Interviewer: The target is a radical SAM protein from Paenibacillaceae.

Target sequence: MNRFRVHEVCTYSRVNGPGVRAVVWTQGCSIGCKGCFNPSTHSSEQEGIEYNPIELGRTLGKLHVDGITVSGGEPLDQAVHVYDLVRAFREVNPGTALLFTGYTIEAIKKSPEKRRTLLQFDAILAGPYIDAATEIWKGKRLVKVTDRIPESALLPERRVEVIGNEESVYMTGFPTKSVLGMVDQHR

Starting binder sequence: MINIVETELELKDANGEENIMFVTYFTDKPDASEEEILKILGKFIRIFESSPDMQVTVKGTRRARR

Structure prediction before any mutation:
Amino acid sequence: MNRFRVHEVCTYSRVNGPGVRAVVWTQGCSIGCKGCFNPSTHSSEQEGIEYNPIELGRTLGKLHVDGITVSGGEPLDQAVHVYDLVRAFREVNPGTALLFTGYTIEAIKKSPEKRRTLLQFDAILAGPYIDAATEIWKGKRLVKVTDRIPESALLPERRVEVIGNEESVYMTGFPTKSVLGMVDQHR
Amino acid sequence: MINIVETELELKDANGEENIMFVTYFTDKPDASEEEILKILGKFIRIFESSPDMQVTVKGTRRARR
């Protein structure tokens, strides 16, 4: 019996897809992409935070967001939970759903569970993450499941955000090496 | 009630590489002072403004409710 393992949840992001997104980064990755921006999400041995995916989806769906983005380590290593998450979100929010996955479309189609989960999304950036030092999203393929997210809204840009409140501060998105270095030095 | 204050920055390093950065403060407190929030955002922005190798352009600040 597998529990839904989540690395991080963001309730307001401007840099992980079009508009304002709720973002879920799953914990664990069987693929192990080199040069990934989120290496801390790869360990399946780290516990992450346990969520009920249906309750999380409903909670995120009640937010004033334009959609949900699912990323992480590898979301499709927890395909059944991701299905429940996104379906529950969509029941209460008219926004769009976007997936980042290291699996190729060909690999996804061979798995009934992954394929069923893929169909909950409007668009997918699929394929292994290849060294981003030269090109952002090299090796990713955009697959439109529906027409609800225009392709122009998914153009690769180096957008980064720093989000904070009274208790915590964190960064997400796609920083240049210079920006990432400055944030790390001033932690 | 405002519970999100966000500033958009354009950052350009010495090599000409650019980032678009959002610096966002979020609070659920009903009595949050916008002035205090803007001071906190200013502290984050000054980290980048203090670097001689980083060009910082403030594009704007917006307020929202969640």
């Amino acid at each position: 019996m597998n529990r839904f393992r989540v690395h991080e949840v963001c309730t307001y992001s401007r840099v992980n897809g079009p508009g304002v997104r709720a973002v879920v980064w799953t914990q664990g990755c069987s693929i192990g992409c080199k040069g990934c921006f989120n290496p801390s999400t790869h360990s399946s041995e780290q516990e992450g935070i346990e969520y009920n995916p249906i309750e999380l989806g409903r909670t995120l769906g009640k937010l004033h967001v334009d959609g949900i983005t699912v990323s992480g380590g590898e979301p499709l290593d927890q395909a059944v939970h991701v299905y429940d998450l996104v379906r529950a979100f969509r029941e209460v929010n008219p926004g769009t759903a976007l997936l980042f996955t290291g699996y190729t479309i060909e690999a996804i189609k061979k798995s009934p569970e992954k394929r069923r989960t893929l169909l909950q999304f409007d668009a997918i950036l699929a394929g292994p993450y290849i060294d981003a030092a030269t090109e952002i999203w090299k090796g990713k393929r955009l697959v439109k499941v529906t027409d609800r997210i225009p392709e122009s809204a998914l153009l690769p840009e180096r957008r980064v955000e720093v989000i904070g409140n009274e208790e915590s501060v964190y960064m997400t998105g796609f920083p240049t090496k210079s920006v990432l270095g400055m944030v790390d030095q001033h932690r | 009630m405002i519970n999100i204050v966000e500033t958009e920055l354009e950052l350009k390093d010495a090599n000409g590489e650019e980032n678009i950065m959002f610096v966002t403060y979020f609070t659920d407190k009903p009595d949050a002072s916008e002035e205090e929030i803007l001071k906190i955002l200013g502290k984050f922005i000054r980290i980048f403004e203090s670097s001689p190798d980083m060009q910082v352009t403030v594009k704007g600040t917006r307020r929202a409710r969640r």

Designer: All structures and binding changes here are computed predictions, not laboratory measurements.

Interviewer: Take p.Phe22Tyr/p.Arg66Met. Phe22, in the binder's second strand, lies against target Arg14 and Val15, while binder Arg66 hydrogen-bonds to target Thr11. Does this variant bind worse than the start?

Designer: No, they're predicted to be comparable. Tyr22 adds a hydrogen bond to target Arg159 and contact with Glu161. Met66 trades its predecessor's bond for contact with target Tyr12 and Leu63. Gains and losses may cancel. The start remains the parent sequence, the best design so far, on which each variant is built.

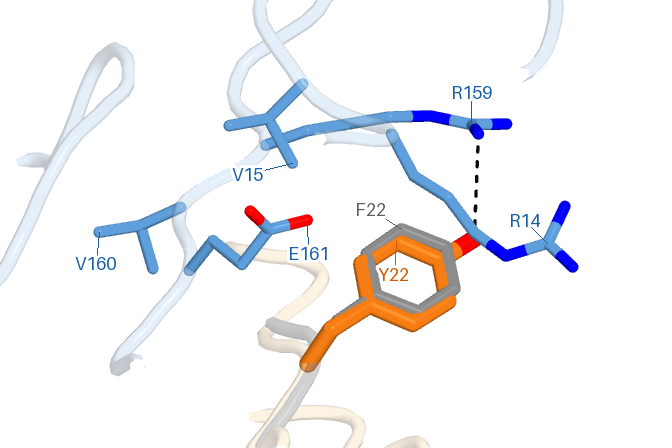
The p.Phe22Tyr mutation, with the old side chain gray, the new one orange, and target residues including Arg14, Arg159 and Glu161 blue. Dashes in these pictures mark polar contacts in a single prediction; the text follows the consensus of the predictions, so the two can differ.

Interviewer: In p.Phe26Ile/p.Ile40Leu, binder Phe26 has a backbone bond to target Gly164, and Ile40, in the binder's helix, has no lasting contact. I need something at least as good as the parent sequence. Does this clear that bar?

Designer: Yes, it's predicted to surpass it, and both mutations carry forward. Ile26 keeps the backbone bond and meets target Ile163, while Leu40 reaches target Val169. Either hydrophobic contact could explain the gain.

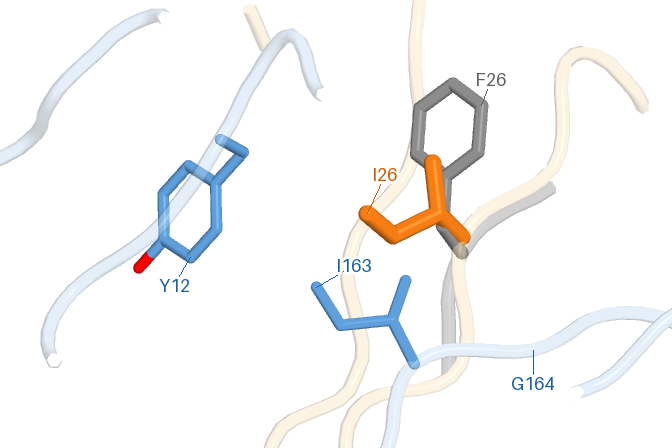
The p.Phe26Ile mutation beside target Tyr12, Ile163 and Gly164.

Interviewer: With p.Met21Arg/p.Ala64Phe, binder Met21 starts against target Val160, and binder Ala64 has no consistent partner. Does the pair weaken or strengthen the association?

Designer: It greatly weakens it in the prediction, so neither is kept. No reliable bound arrangement emerges to supply contacts. Putting a charge against a hydrophobic valine is a plausible cause, but the mutations aren't separated.

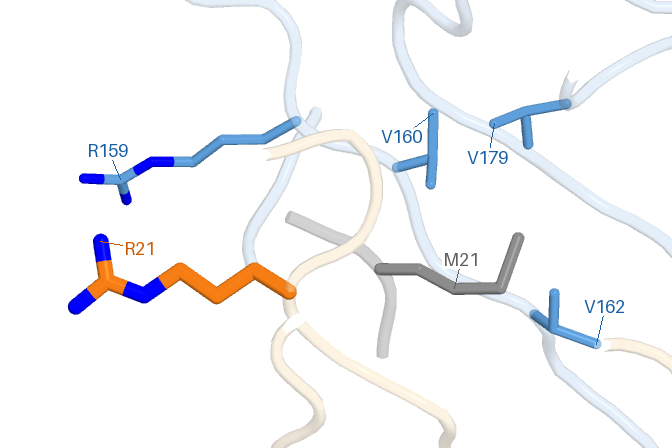
The p.Met21Arg site with target Arg159, Val160, Val162 and Val179.

Interviewer: The binder's terminal Arg66 now only grazes target His64. Is p.Arg66Gln deleterious to binding?

Designer: No, it's predicted to be highly advantageous, and this becomes the parent sequence. Gln66 hydrogen-bonds to the backbone of target Thr11 and His64 and rests against Leu63 and His64. Elsewhere, binder Ile2 gains contact with target Thr11, and binder Phe44 with target Val183. A neutral amide can both donate and accept hydrogen bonds, which probably suits these loop backbones.

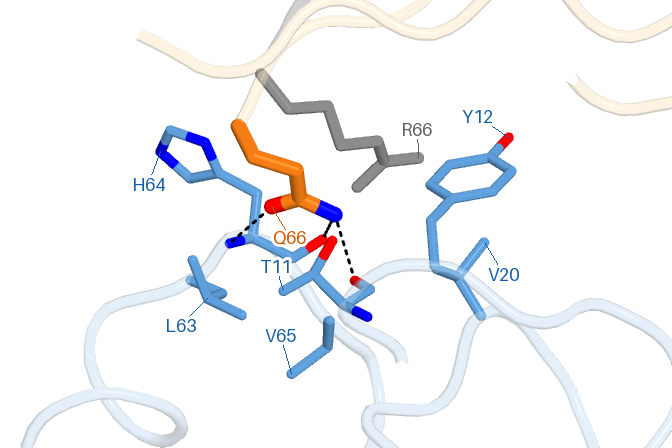
The p.Arg66Gln mutation among target residues including Thr11, Leu63 and His64.

Interviewer: Phe44, on the binder's helix, touches target Val162, Val169 and Val183. Is the p.Phe44Met variant worse at binding than the parent sequence?

Designer: No, their computed binding is similar, and the parent sequence stays. Met44 retains only target Val162, so a flexible hydrophobic side chain seems adequate even with less reach.

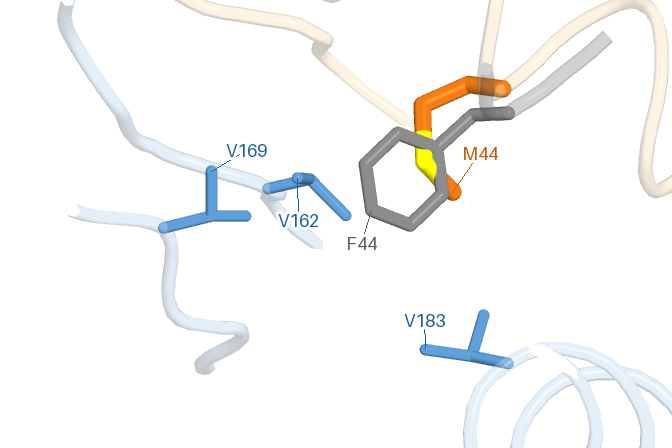
The p.Phe44Met mutation with target Val162, Val169 and Val183.

Interviewer: Consider p.Tyr25Trp/p.Ile26Pro. Binder Tyr25 lies against target Asn165 and Glu166, hydrogen-bonding to the latter. Binder Ile26 contacts target Ile163 and bonds to Gly164. Does this variant at least match the parent sequence?

Designer: No, it's predicted to fall far short and is dropped. Trp25 only brushes the target. Pro26 still touches target Ile163 but loses the backbone bond. Proline lacks an amide hydrogen and probably disrupts the pairing of binder and target strands, though tryptophan may contribute.

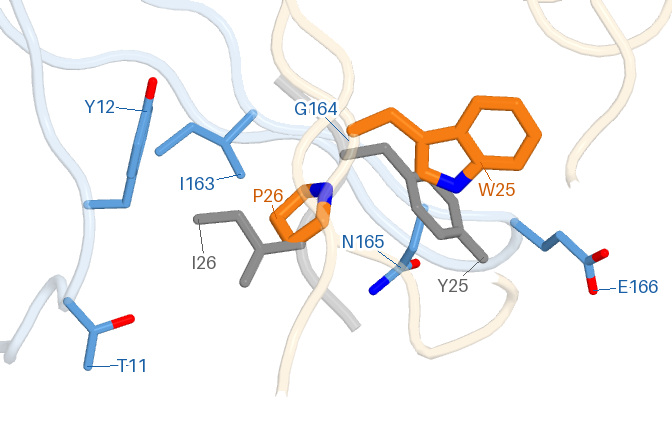
The p.Tyr25Trp/p.Ile26Pro mutations with target residues including Ile163, Gly164, Asn165 and Glu166.

Interviewer: Binder Thr27, ending the second strand, hydrogen-bonds to target Glu166. Does p.Thr27Ser weaken or strengthen the association?

Designer: It weakens the modelled association, so threonine stays. Ser27 has no persistent target contact here. Serine also has a hydroxyl, but threonine's methyl branch may help hold it in position.

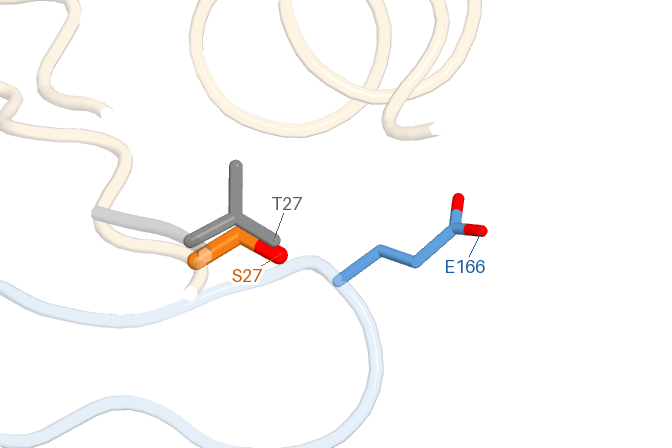
The p.Thr27Ser mutation and target Glu166.

Interviewer: In p.Tyr25Phe/p.Phe48Tyr, binder Tyr25 starts with its bond to target Glu166, and binder Phe48 sits against Val179, Met182 and Val183 of the target's helix. Is the pair deleterious?

Designer: No, it's predicted to be neutral, and isn't adopted. Phe25 keeps its packing but loses the hydrogen bond. Tyr48 keeps its packing and bonds to the backbone of target Val179. Preserving the rings may matter more than placing the hydroxyls.

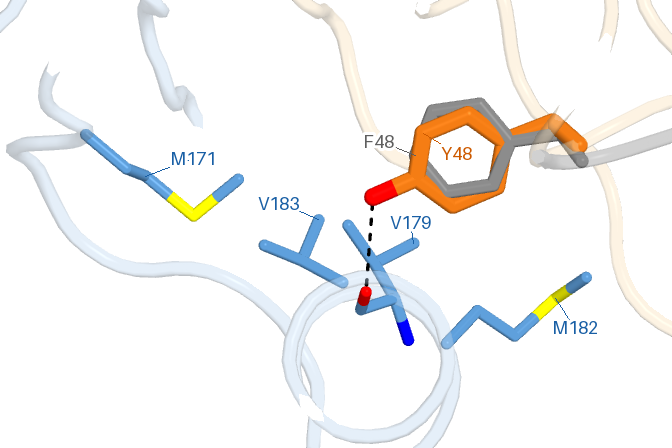
The p.Phe48Tyr mutation with target Met171, Val179, Met182 and Val183.

Interviewer: Binder Thr24 pairs through its backbone with target Val162 and Gly164. Does p.Thr24Gly bind worse than the parent sequence?

Designer: Yes, far worse by prediction, so it's set aside. Those backbone bonds survive, although some packing elsewhere goes, including binder Ile2 against target Thr11. Threonine favors a strand conformation, and flexible glycine probably makes that shape harder to hold.

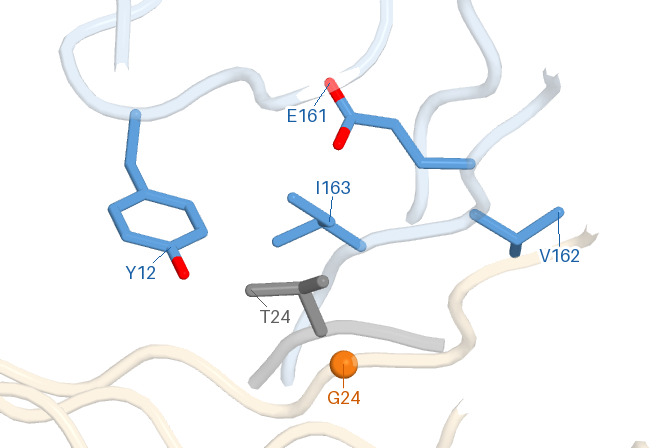
The p.Thr24Gly mutation near target Tyr12, Glu161, Val162 and Ile163.

Interviewer: For p.Glu6Trp/p.Phe44His, binder Glu6 starts in a salt bridge with target Arg14, and binder Phe44 against the target's valine cluster. Is this at least as good as the parent sequence?

Designer: No, predicted binding falls far below it, and both are discarded. The binder can't be placed with confidence. Removing the salt bridge could be costly, as could putting polar histidine among valines.

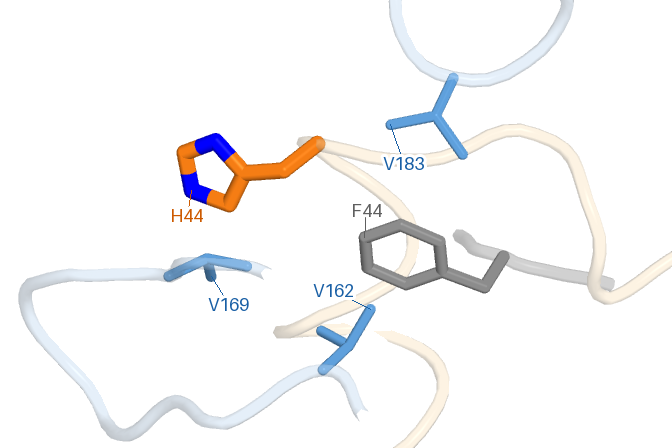
The p.Phe44His mutation, overlaid on the earlier design's pose, with target Val162, Val169 and Val183.

Interviewer: What about p.Ile20Thr/p.Phe48Leu? Binder Ile20 makes backbone bonds with target Arg158 and Val160, and binder Phe48 leans on the target's helix. Is the association weakened or strengthened?

Designer: Weakened, according to the prediction, so the parent sequence stands. Thr20 keeps the backbone bonds, but Leu48 reaches only target Met182, and binder Leu11 loses target Val179. Thinner hydrophobic coverage is a likely cause, though Thr20 may share responsibility.

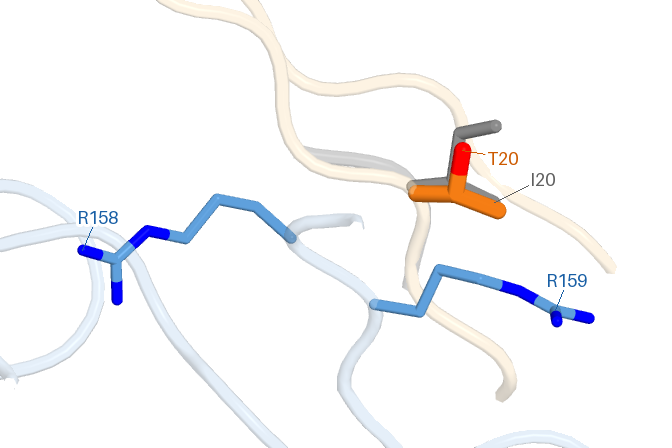
The p.Ile20Thr mutation beside target Arg158 and Arg159.

Interviewer: In p.Ile37His/p.Glu49Arg, both original residues sit in the binder's helix without sustained target contact. Is that deleterious?

Designer: No, it's predicted to be advantageous, and both join the parent sequence. Neither new residue engages the target steadily. Elsewhere, binder Asp13 gains packing against target Ser178 while other contacts come and go. The contacts don't explain this improvement.

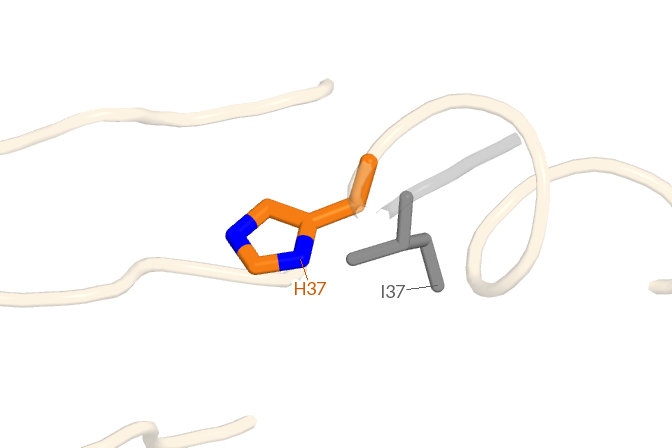
The p.Ile37His mutation, with no target residue close enough to draw.

Interviewer: Take p.Asn19Gln/p.Lys29Asp. Binder Asn19 bonds to the backbone of target Arg158, Phe174 and Thr176, and to Thr176's side chain. Binder Lys29, in a loop, skims target Glu166. Is this variant worse at binding?

Designer: No, it's expected to bind about equally, leaving the parent sequence unchanged. Gln19 loses the side-chain bond but keeps those to the target backbone, and Asp29 stays peripheral. The longer amide appears to do much the same job.

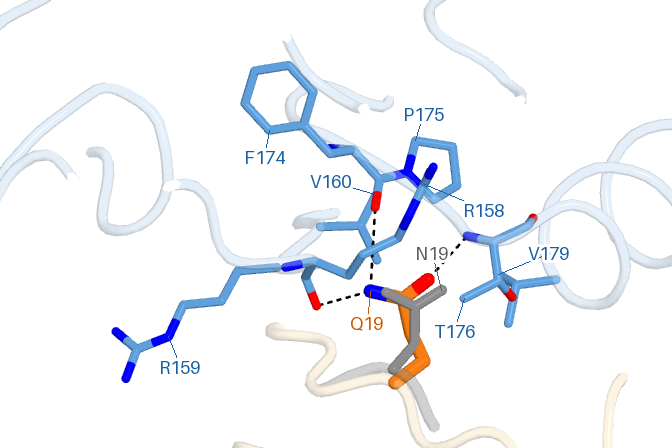
The p.Asn19Gln mutation with target residues including Arg158, Phe174, Pro175 and Thr176.

Interviewer: With p.Ile47Phe/p.Ala64Phe, binder Ile47 starts against target Met182 and His186, and binder Ala64 now touches target Tyr12. Does this meet the parent sequence's standard?

Designer: No, it's predicted to fall short and isn't retained. Phe64 still touches target Tyr12. Phe47 gains target Val183, but binder Phe44 and Phe48 both lose it, and binder Gln66 loses its bond to target Thr11. Either added ring may crowd out useful neighbors.

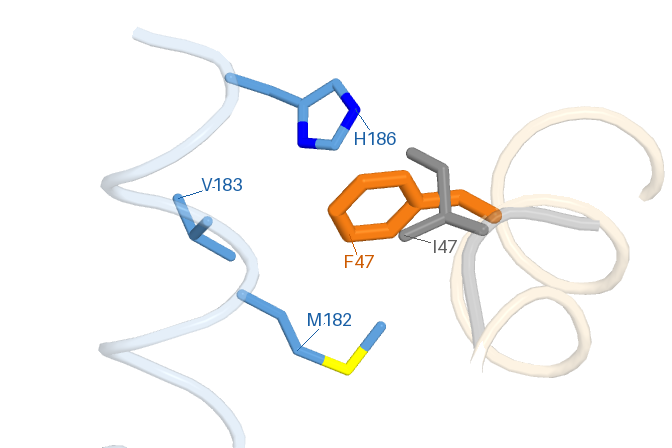
The p.Ile47Phe mutation with target Met182, Val183 and His186.

Interviewer: In p.Glu18Asp/p.Val23Trp, binder Glu18 only lightly contacts target Arg158 and Thr176, as binder Val23 does target Val162. Does this weaken or strengthen the association?

Designer: It sharply weakens the computed association, so neither carries forward. Asp18 remains marginal and Trp23 presses against target Val162, while binder Asn19 loses its bonds to target Arg158 and Phe174. Tryptophan's bulk might displace the strand, although Asp18 could also disturb its neighbor.

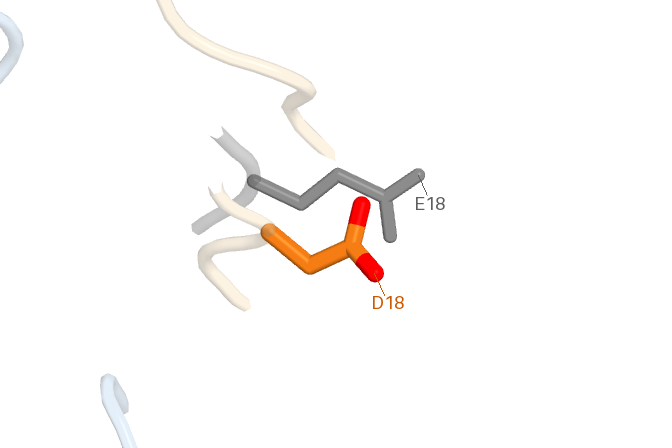
The p.Glu18Asp mutation, with no target residue near enough to be shown.

Interviewer: Binder Thr27 still bonds to target Glu166, and binder Phe44 still spans the target's valines. Is p.Thr27Ser/p.Phe44Met deleterious?

Designer: No, the prediction is neutral, and the parent sequence holds. Met44 again touches only target Val162, but this time Ser27 keeps the Glu166 bond. Serine's cost may depend on whether its surroundings preserve that bond.

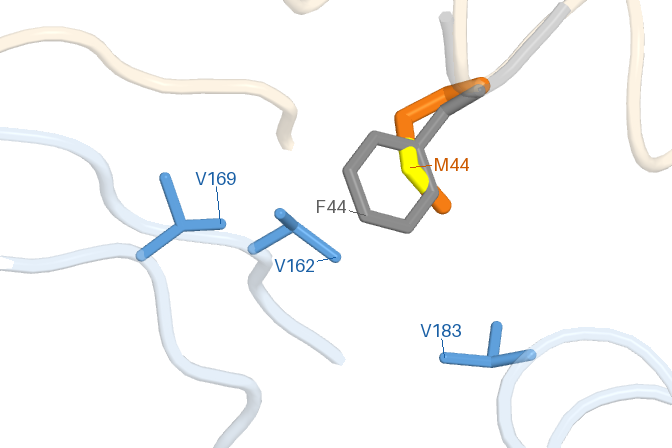
The p.Phe44Met mutation alongside target Val162, Val169 and Val183.

Interviewer: For p.Ile26Arg/p.Thr27Ser, binder Ile26 starts against target Ile163 and bonded to Gly164, with binder Thr27 bonded to target Glu166. Does this equal or beat the parent sequence?

Designer: No, its predicted binding is weaker, so it isn't kept. Arg26 preserves those contacts and bonds to target Thr11, but Ser27 hardly reaches Glu166. Binder Ile2 loses target Thr11, and binder Gln66 its bond to target His64. Arginine may intrude on that corner, or serine's lost bond may be responsible.

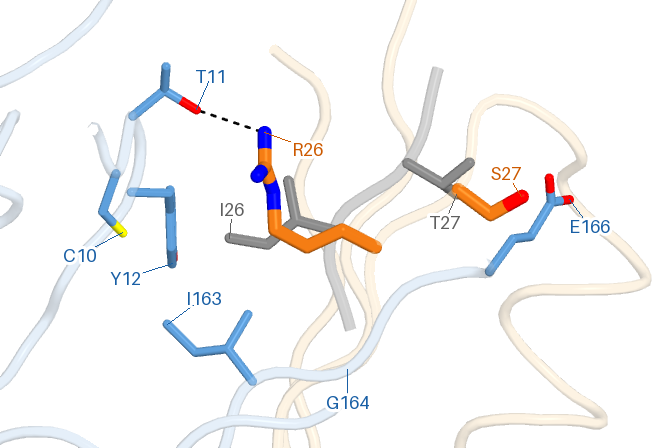
The p.Ile26Arg/p.Thr27Ser mutations with target residues including Thr11, Ile163, Gly164 and Glu166.

Interviewer: Which design is best overall?

Designer: The one carrying p.Phe26Ile/p.Ile37His/p.Ile40Leu/p.Glu49Arg/p.Arg66Gln. It's predicted to bind far better than the start, with a confidently modelled interface.

Its sequence is: MINIVETELELKDANGEENIMFVTYITDKPDASEEEHLKLLGKFIRIFRSSPDMQVTVKGTRRARQ

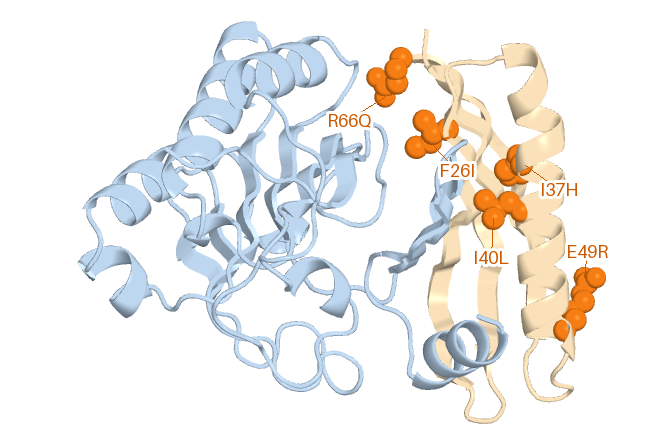
The whole final complex, with the target pale blue, the binder pale orange, and side chains that differ from the start as orange spheres.

Interviewer: What does this target want from a binder?

Designer: The predictions favor a binder strand whose positions 20, 22, 24 and 26 pair with the backbone of target Arg158, Val160, Val162 and Gly164. Along it, they favor an amide at 19, hydrophobic Met21, a ring at 22, and branched Thr24, Ile26 and Thr27, the last bonding to target Glu166.

On the binder's helix, they favor hydrophobic side chains covering target Val162, Val169, Val179, Met182 and Val183: leucine at 40, phenylalanine or methionine at 44, isoleucine at 47, and phenylalanine or tyrosine at 48. At the edges, binder Glu6 pairs with target Arg14, and binder Gln66, the only gain traced to a single mutation, bonds to the target's loop backbones.

The predictions argue against glycine at binder position 24 and, depending on context, serine at 27. Less certainly, because these came in pairs, they disfavor proline or arginine at 26, charged or polar residues at 21 and 44, a smaller side chain at 48, and bulky rings at 6, 23, 47 and 64.